User: How can a small helical binder cover a surface where leucines and aromatic rings lie among arginines and glutamates? It has to bury the greasy groups without stranding the charged ones. The target is a PadR N-terminal domain-containing transcription regulator from Euryarchaeota, and the binder has 68 residues.

Target sequence: MAGLWKFVSIDGKEIRLLTLFILHSLNEKPRSGYDLLKSMSERTGGGWTPSKGTIYPLLKQLEQEGLIQVSSIGKRSKTIYEITPQGKKLLYNIRKVRKESRKKFCKFRDLFLEMFGEEKTMFNELTFKIERITEEIPVEKEEQAVKVLKKCISNLKNLE

Starting binder: DDDEQLRRFLVRRQSRRFERALRRYSEAKRAGSPRAYGYIKSALNALEPILFLDPEVGLRAFRELAAQ

The predicted pose of the binder on its target:
């Protein structure tokens, strides 16, 4: 059963978690079905990987829907897939919905902590303030924000 | 089937993060540590994806947190 919030495509259909993994992985770089299986296994520490009987039909379905396409034929005649602009649009819309859902939960969390939580410290308030600020940084300024965060992380690691 | 297995794997991973944060909260609370607030907030942050992926597990985790 899906959680409290559902992933919905442009046409209102529920999107499988495996589809999201595939689109996310192909958004990083073109990959074969074998590379996707290997990546899934590695990222889960061997705890989960889909069967070939699941992933290869799903790849063909996503291609037929125009969300991915063949990029090239690699070694041993394996098909290399890449995400299409339509697939990127779907992935980004899902990420936007997920981000908005998370923001709603964070408002609930903050109210819950205000009403029923422990006293805040300056240390804790600053860490959460950083989270809120970084969520509102425009995309065109993300590189600058990364530099600031890397410096902050470096200074904090000196205190470990 | 494979999609369900992935969902369960993700829930288990987030549940372990939740459990660790909740243990740290309980320890900090007993010690009177000023870090208790951060740990309970971290437990709540880990709870969100659990509720999203599996409401039954997420509600059980929330009840465990509320019993602290």
């Amino acid at each position: 059963m899906a959680g409290l919030w559902k992933f919905v495509s442009i046409d209102g259909k529920e999107i499988r978690l495996l589809t999201l993994f595939i689109l996310h992985s192909l958004n990083e770089k073109p990959r074969s079905g074998y590379d996707l299986l290997k990546s899934m296994s590695e990222r889960t520490g061997g705890g989960w990987t889909p069967s070939k009987g699941t992933i290869y039909p799903l790849l063909k379905q996503l291609e037929q829907e125009g969300l991915i396409q063949v990029s090239s034929i690699g070694k041993r005649s394996k098909t290399i897939y890449e995400i299409t602009p339509q697939g990127k649009k779907l992935l980004y819309n899902i990420r936007k919905v997920r981000k908005e859902s998370r923001k709603k939960f964070c408002k609930f969390r903050d109210l819950f902590l205000e009403m029923f939580g422990e006293e805040k410290t300056m240390f804790n308030e600053l860490t959460f303030k950083i989270e809120r600020i970084t969520e509102e940084i425009p995309v065109e300024k993300e590189e600058q924000a990364v530099k600031v965060l890397k410096k902050c992380i470096s200074n904090l690691k000196n205190l470990e | 089937d494979d999609d369900e297995q992935l969902r369960r794997f993700l829930v288990r991973r987030q549940s372990r993060r939740f459990e660790r944060a909740l243990r740290r909260y309980s320890e900090a609370k007993r010690a009177g540590s000023p870090r208790a607030y951060g740990y309970i907030k971290s437990a709540l942050n880990a709870l969100e994806p659990i509720l999203f992926l599996d409401p039954e597990v997420g509600l059980r985790a929330f009840r465990e947190l509320a019993a602290q």

Reply: The binder's first helix meets target Leu17 and Trp48, its second runs past target Phe105, Arg109 and Leu113, and its third reaches target Phe112. All structures and outcomes here are computed, and none has been checked by experiment.

User: Binder Pro55, in helix 3, rests against target Leu4. I claim Pro55Gln binds better than the starting design, our incumbent. Agree or disagree?

Reply: Disagree; predicted binding is about equal. The glutamine only grazes target Met1 and Gly3, while binder Leu53 gains a backbone hydrogen bond to that glycine. The trade seems even, and proline stays.

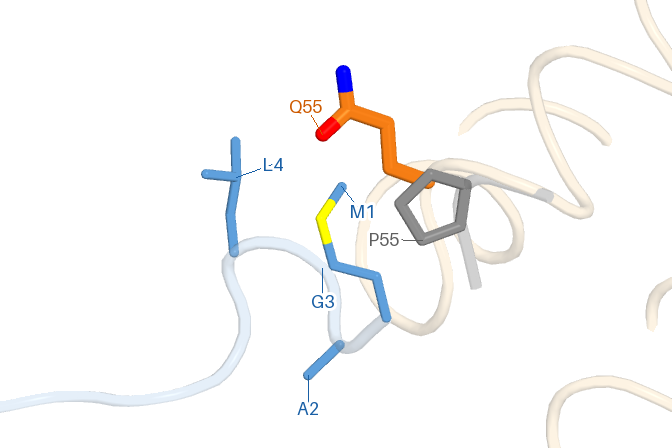
Pro55Gln near target Met1, Gly3 and Leu4, with the old side chain gray, the new one orange and target residues blue. Here and below, any dashes link polar atoms that lie close in one sampled model; some don't hold up in repeat predictions, and the text doesn't count them.

User: Binder Leu44, in helix 2, lies against target Arg109, Phe112 and Leu113. Does Leu44Glu send binding up, down or flat?

Reply: Far down, by prediction, so the swap is dropped. No reliable pose emerges to inspect, but burying a carboxylate among largely nonpolar groups is probably costly, even beside an arginine.

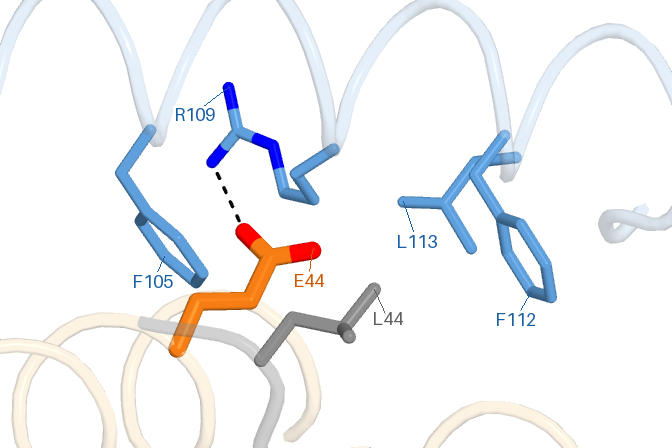
Leu44Glu with target Phe105, Arg109, Phe112 and Leu113.

User: True or false: Leu44Phe, at that same spot, binds less tightly than the incumbent.

Reply: False; it is predicted to bind more tightly and becomes the incumbent. The ring keeps leucine's partners and adds target Phe105. Binder Lys29 gains a salt bridge to target Glu118 and binder Ile40 meets target Leu113, though binder Asp3 and Leu65 lose contacts. Fuller coverage of the nonpolar patch may explain the gain in this setting.

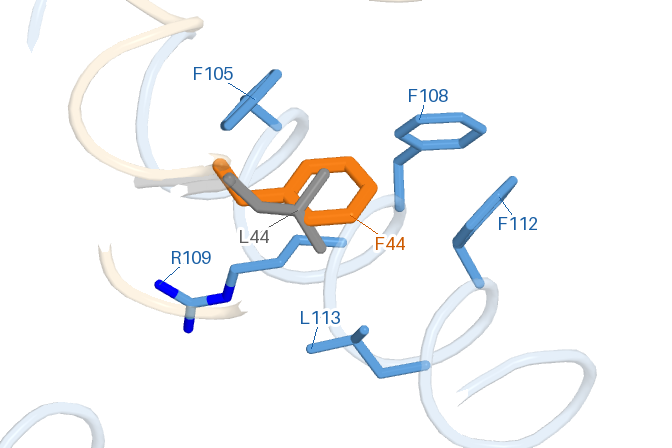
Leu44Phe with target Phe105, Phe108, Arg109, Phe112 and Leu113.

User: Binder Gln5, in helix 1, just brushes target Trp48. Would you agree that Gln5Lys makes a better binder?

Reply: No, the prediction is about level, and glutamine stays. Lysine also hardly reaches the ring, which likely leaves it little to contribute.

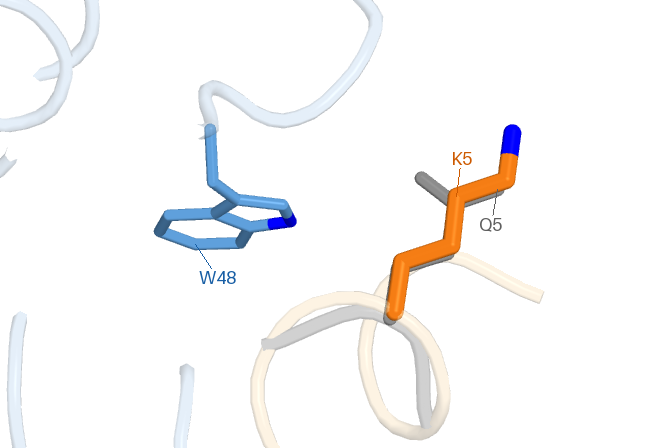
Gln5Lys beside target Trp48.

User: Binder Asn45 hydrogen-bonds to target Arg109, binder Leu51 leans on target Phe105, and binder Leu65 skims target Phe112. Up, down or flat for Asn45Asp, Leu51Met and Leu65Trp together?

Reply: Flat in the model, so none is kept. Aspartate forms a salt bridge with the arginine and tryptophan settles against target Phe112, but methionine largely loses target Phe105. Gains and losses may cancel, though the swaps cannot be judged separately.

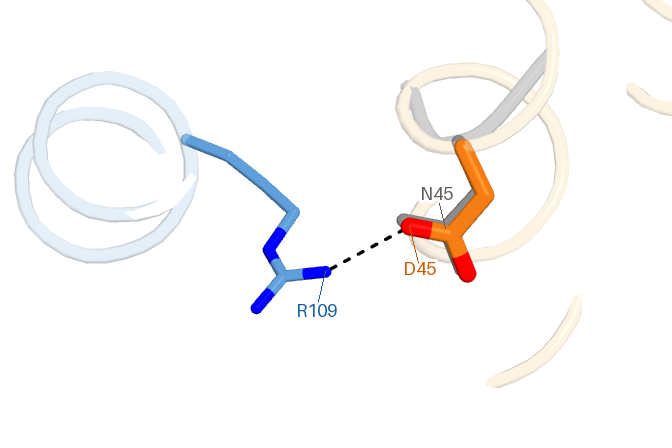
Asn45Asp beside target Arg109.

User: Binder Leu6 touches target Leu17 and Trp48, and binder Phe62 touches target Phe108 and Phe112. Binder Lys41 lies against target Arg109 and Phe128 and pairs with target Glu131. True or false: combining Leu6Phe, Lys41Met and Phe62Leu weakens binding.

Reply: False; computed binding is roughly equal, and the incumbent stands. The new phenylalanine adds target Leu18 and Met40, while the new leucine loses target Phe112. Methionine preserves lysine's packing but sheds both the salt bridge and the like-charge encounter with the arginine, perhaps a fair exchange.

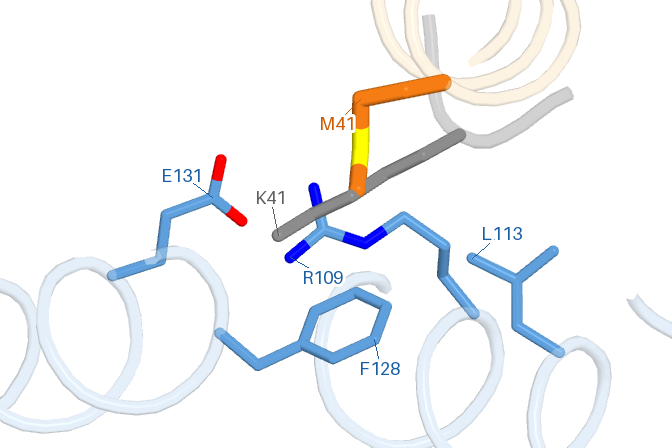
Lys41Met with target Arg109, Leu113, Phe128 and Glu131.

User: Binder Ile40, in helix 2, sits on target Leu113. Claim: Ile40Gln is a better binder. Agree or disagree?

Reply: Agree; it is predicted to bind far better and takes over as incumbent. Glutamine still covers target Leu113, reaches target Gly117 and hydrogen-bonds to the backbone of target Glu118. It probably suits this boundary between helix and loop because its stem can pack while its amide satisfies a backbone group, which isoleucine cannot do.

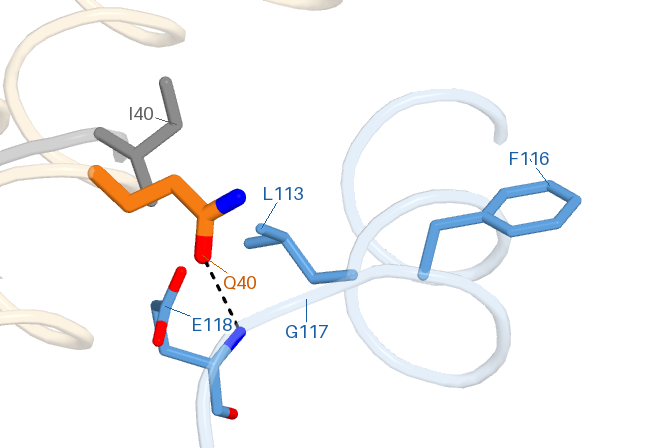
Ile40Gln with target Leu113, Phe116, Gly117 and Glu118.

User: Binder Asp3, early in helix 1, forms a salt bridge with target Arg16 and hydrogen-bonds to the backbone of target Leu17 and Leu18. Up, down or flat for Asp3Glu?

Reply: Flat, as modelled, so the incumbent is unchanged. Glutamate retains the backbone bonds and lies against target Arg16 and Leu17, without the salt bridge. Either acid apparently serves as the backbone's partner.

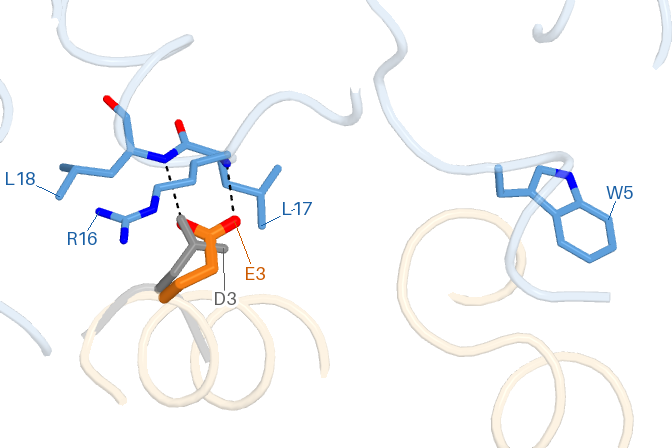
Asp3Glu with target Arg16, Leu17 and Leu18.

User: Take Leu6Phe alone, where the binder's leucine contacts target Leu17 and Trp48. True or false: it binds less tightly.

Reply: False; expected affinity is much the same, and leucine stays. The ring again adds target Leu18 and Met40, but binder Asp2 loses its backbone hydrogen bond to target Trp48. Making room for the bulk may offset the extra packing.

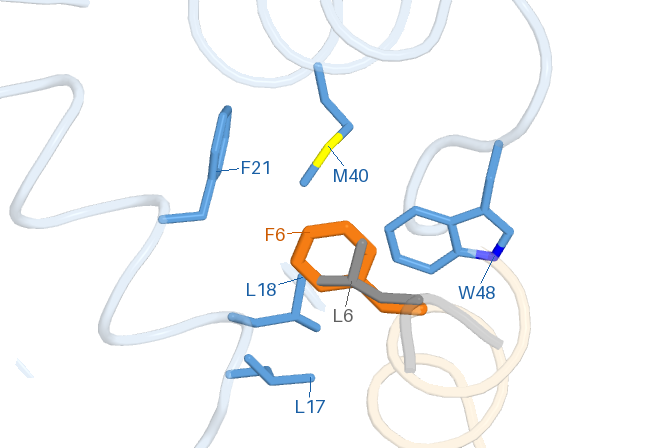
Leu6Phe with target Leu17, Leu18, Met40 and Trp48.

User: Binder Leu51, in helix 2, rests on target Phe105. Suppose I say Leu51Phe beats the incumbent. Do you agree?

Reply: I disagree; the two are predicted to bind about equally, and the swap is left behind. The ring has the same partner, so leucine seems sufficient. New contacts nearby, including binder Leu47 against target Phe105, bring no clear benefit.

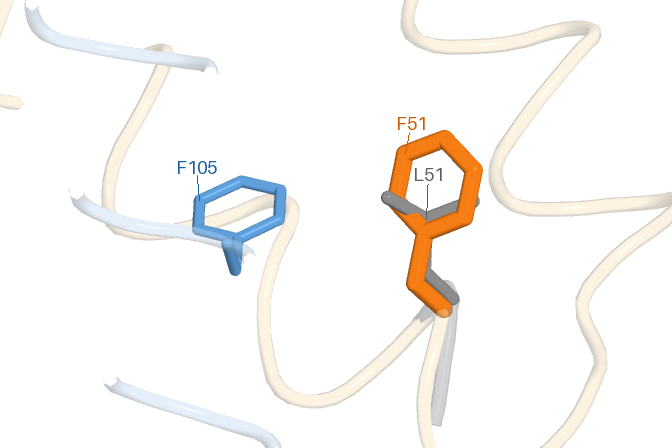
Leu51Phe beside target Phe105.

User: Binder Glu48, in helix 2, forms salt bridges with target Arg98 and Arg102 and lies along target Phe105. Which way does Glu48Asp move binding: up, down or flat?

Reply: The prediction is flat, and glutamate remains. Aspartate keeps both bridges and the ring contact, suggesting that the shorter acid still reaches far enough.

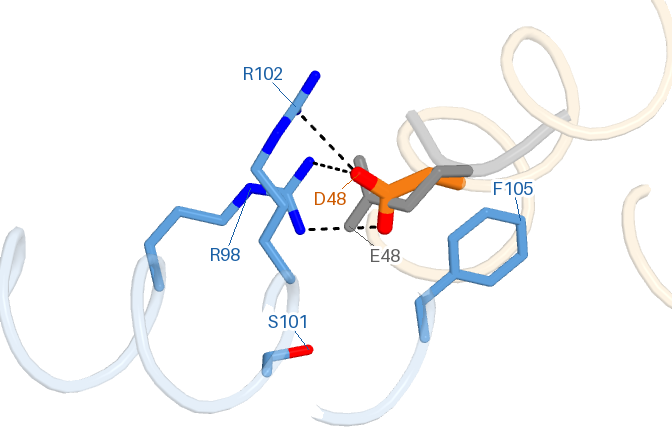
Glu48Asp with target Arg98, Arg102 and Phe105.

User: Binder Phe9 covers target Thr44, Gly47 and Trp48; binder Asn45 bonds to target Arg109; binder Leu53 grazes target Trp5 and Leu17. True or false: Phe9Ile, Asn45Glu and Leu53Phe together loosen binding.

Reply: True, modelled binding is weaker, and all are discarded. Isoleucine misses target Gly47, glutamate pairs with target Arg109, and the new phenylalanine meets target Trp5, Phe7 and Leu17. Binder Asp2 loses its backbone bond to target Trp48, and binder Glu48 its bridge to target Arg102. The losses may outweigh the additions, but no single swap can be blamed.

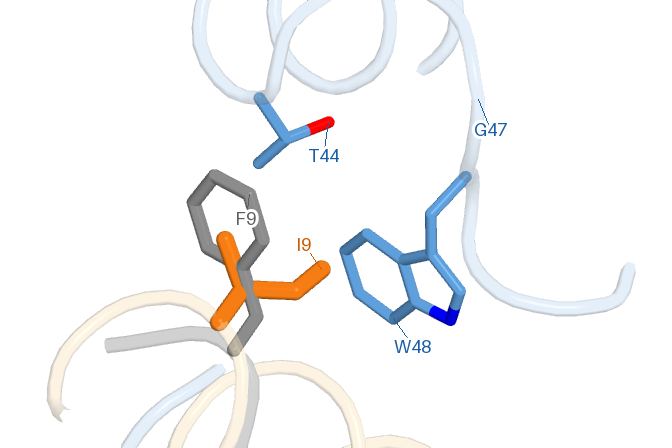
Phe9Ile with target Thr44, Gly47 and Trp48.

User: Binder Phe44 now contacts target Arg109, Phe112 and Leu113. Agree or disagree: the reversal, Phe44Leu, binds better.

Reply: Disagree; it is computed to be about equal, so phenylalanine stays. Leucine touches the same residues. The ring's earlier advantage seems to depend on context, and may matter less with binder Gln40 present.

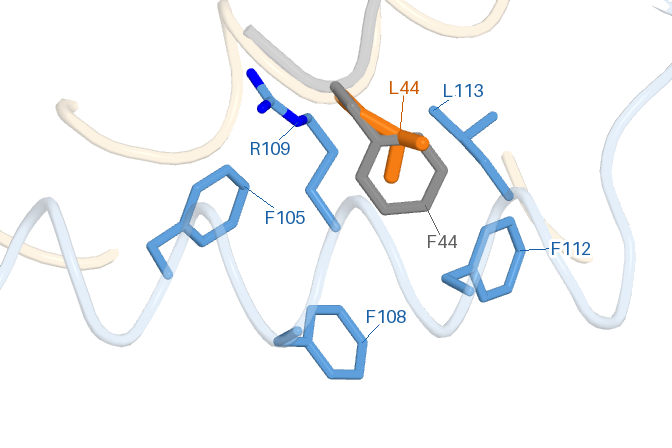
Phe44Leu with target Phe105, Arg109, Phe112 and Leu113.

User: Binder Lys41 now lies against target Arg109 and Leu113, while binder Phe44 and Leu53 sit as just described. Up, down or flat for Lys41Glu, Phe44Tyr and Leu53Phe together?

Reply: Sharply down in the prediction, and the incumbent holds. Glutamate keeps target Leu113 but loses target Arg109 and sits near the negative target Asp110. Tyrosine retains the old ring's partners, and the new phenylalanine meets target Trp5 and Leu17. Charge repulsion or a buried hydroxyl could be responsible; this variant isolates neither.

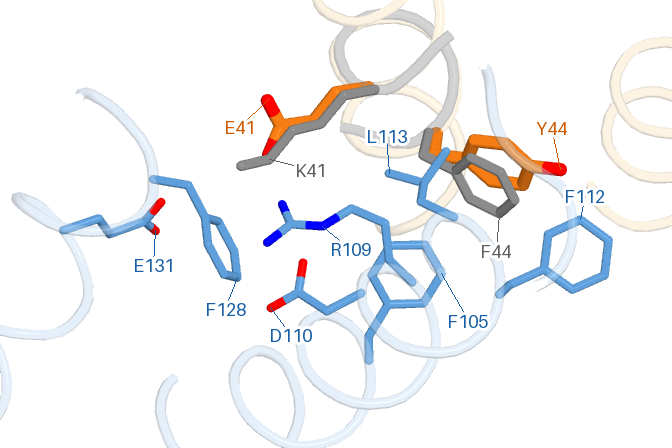
Phe44Tyr and Lys41Glu with target Arg109, Asp110, Phe112 and Leu113.

User: True or false: replacing only that lysine, with Lys41Asn, gives a weaker binder.

Reply: True, predicted affinity falls, so lysine stays. Asparagine touches target Leu113 and hydrogen-bonds to target Arg109, but no longer packs along it. Since methionine is tolerated in a combined variant, a long nonpolar stem may be what counts.

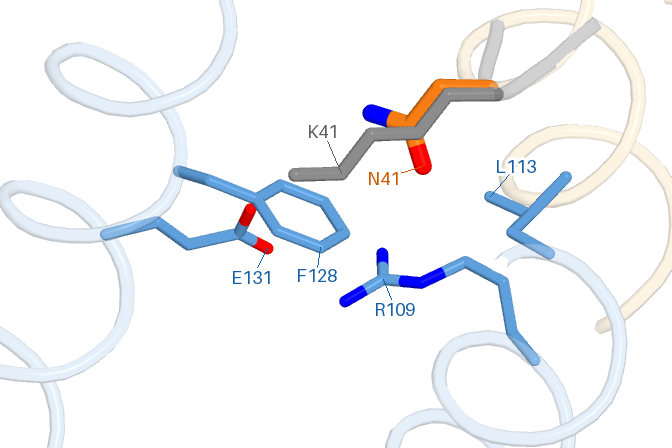
Lys41Asn with target Arg109, Leu113, Phe128 and Glu131.

User: Binder Asp3 holds target Arg16 and the neighboring backbone, binder Gln5 brushes target Trp48, and binder Asn45 bonds to target Arg109. Claim: Asp3Glu, Gln5Gly and Asn45Thr together improve binding. Agree?

Reply: Agreed; this variant is predicted to bind better and becomes the incumbent. Glutamate keeps the backbone bonds, glycine scarcely meets the tryptophan, and threonine preserves the bond to the arginine. Binder Phe44 gains target Phe108, and binder Leu53 gains target Leu17. Both contacts also appear in variants without a gain, so they do not readily explain this one. Asp3Glu alone is neutral, which points to the other swaps or the combination.

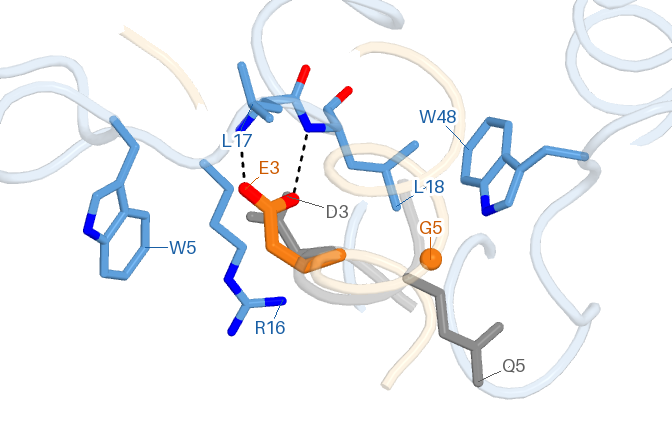
Asp3Glu and Gln5Gly with target Arg16, Leu17, Leu18 and Trp48.

User: Here binder Lys41 rests on target Arg109 and Leu113 and pairs with target Glu131. Up, down or flat for Lys41Gly?

Reply: Down, according to the model, and lysine is retained. Glycine makes only glancing contact and has no salt bridge, while binder Tyr37 and Phe44 both lose target Leu113. This again suggests a need for a long side chain, and glycine may also loosen the helix.

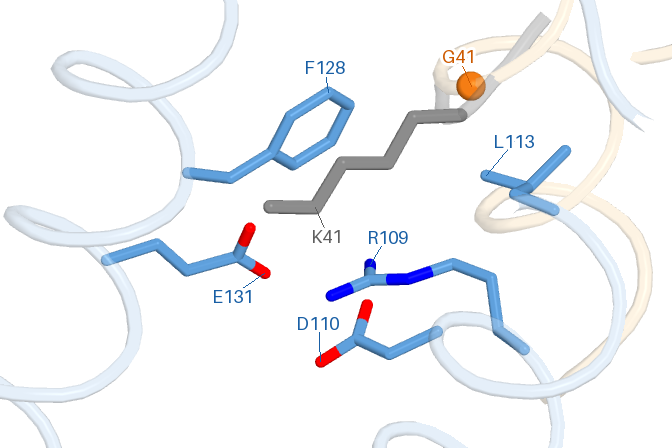
Lys41Gly with target Arg109, Leu113, Phe128 and Glu131.

User: Which design comes out best overall?

Reply: The incumbent carrying Asp3Glu, Gln5Gly, Ile40Gln, Leu44Phe and Asn45Thr. It is predicted to bind far better than the start, with a confidently modelled interface.

Final binder: DDEEGLRRFLVRRQSRRFERALRRYSEAKRAGSPRAYGYQKSAFTALEPILFLDPEVGLRAFRELAAQ

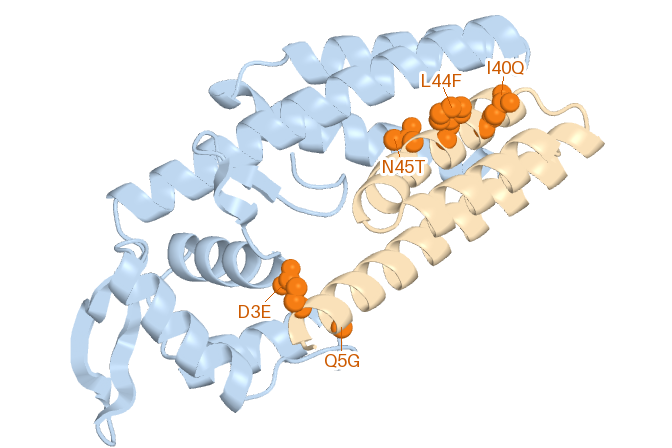
The final complex, with the target pale blue, the binder pale orange and side chains that differ from the start as orange spheres.

User: What does this target want from a binder?

Reply: Along binder helix 2, the predictions most clearly favor glutamine at 40, bonding to the backbone of target Glu118. They also favor a long side chain such as lysine at 41, and phenylalanine or leucine at 44 against target Phe112 and Leu113. The favored design offers target Arg109 a hydrogen-bonding partner at 45 and target Arg98 an acid at 48.

In binder helix 1, either acid fits at 3, and leucine or phenylalanine at 6. Binder Asp2, Phe9, Tyr37 and Phe52 also carry the modelled interface, though no variant tests them individually.

The predictions argue against glutamate at binder position 44 and short side chains at 41, and less certainly against an acid near target Asp110. Larger rings at 6 and 51 earn nothing by themselves. What they favor is nonpolar packing over the target's greasy patch, with a polar group to meet the backbone at its edge.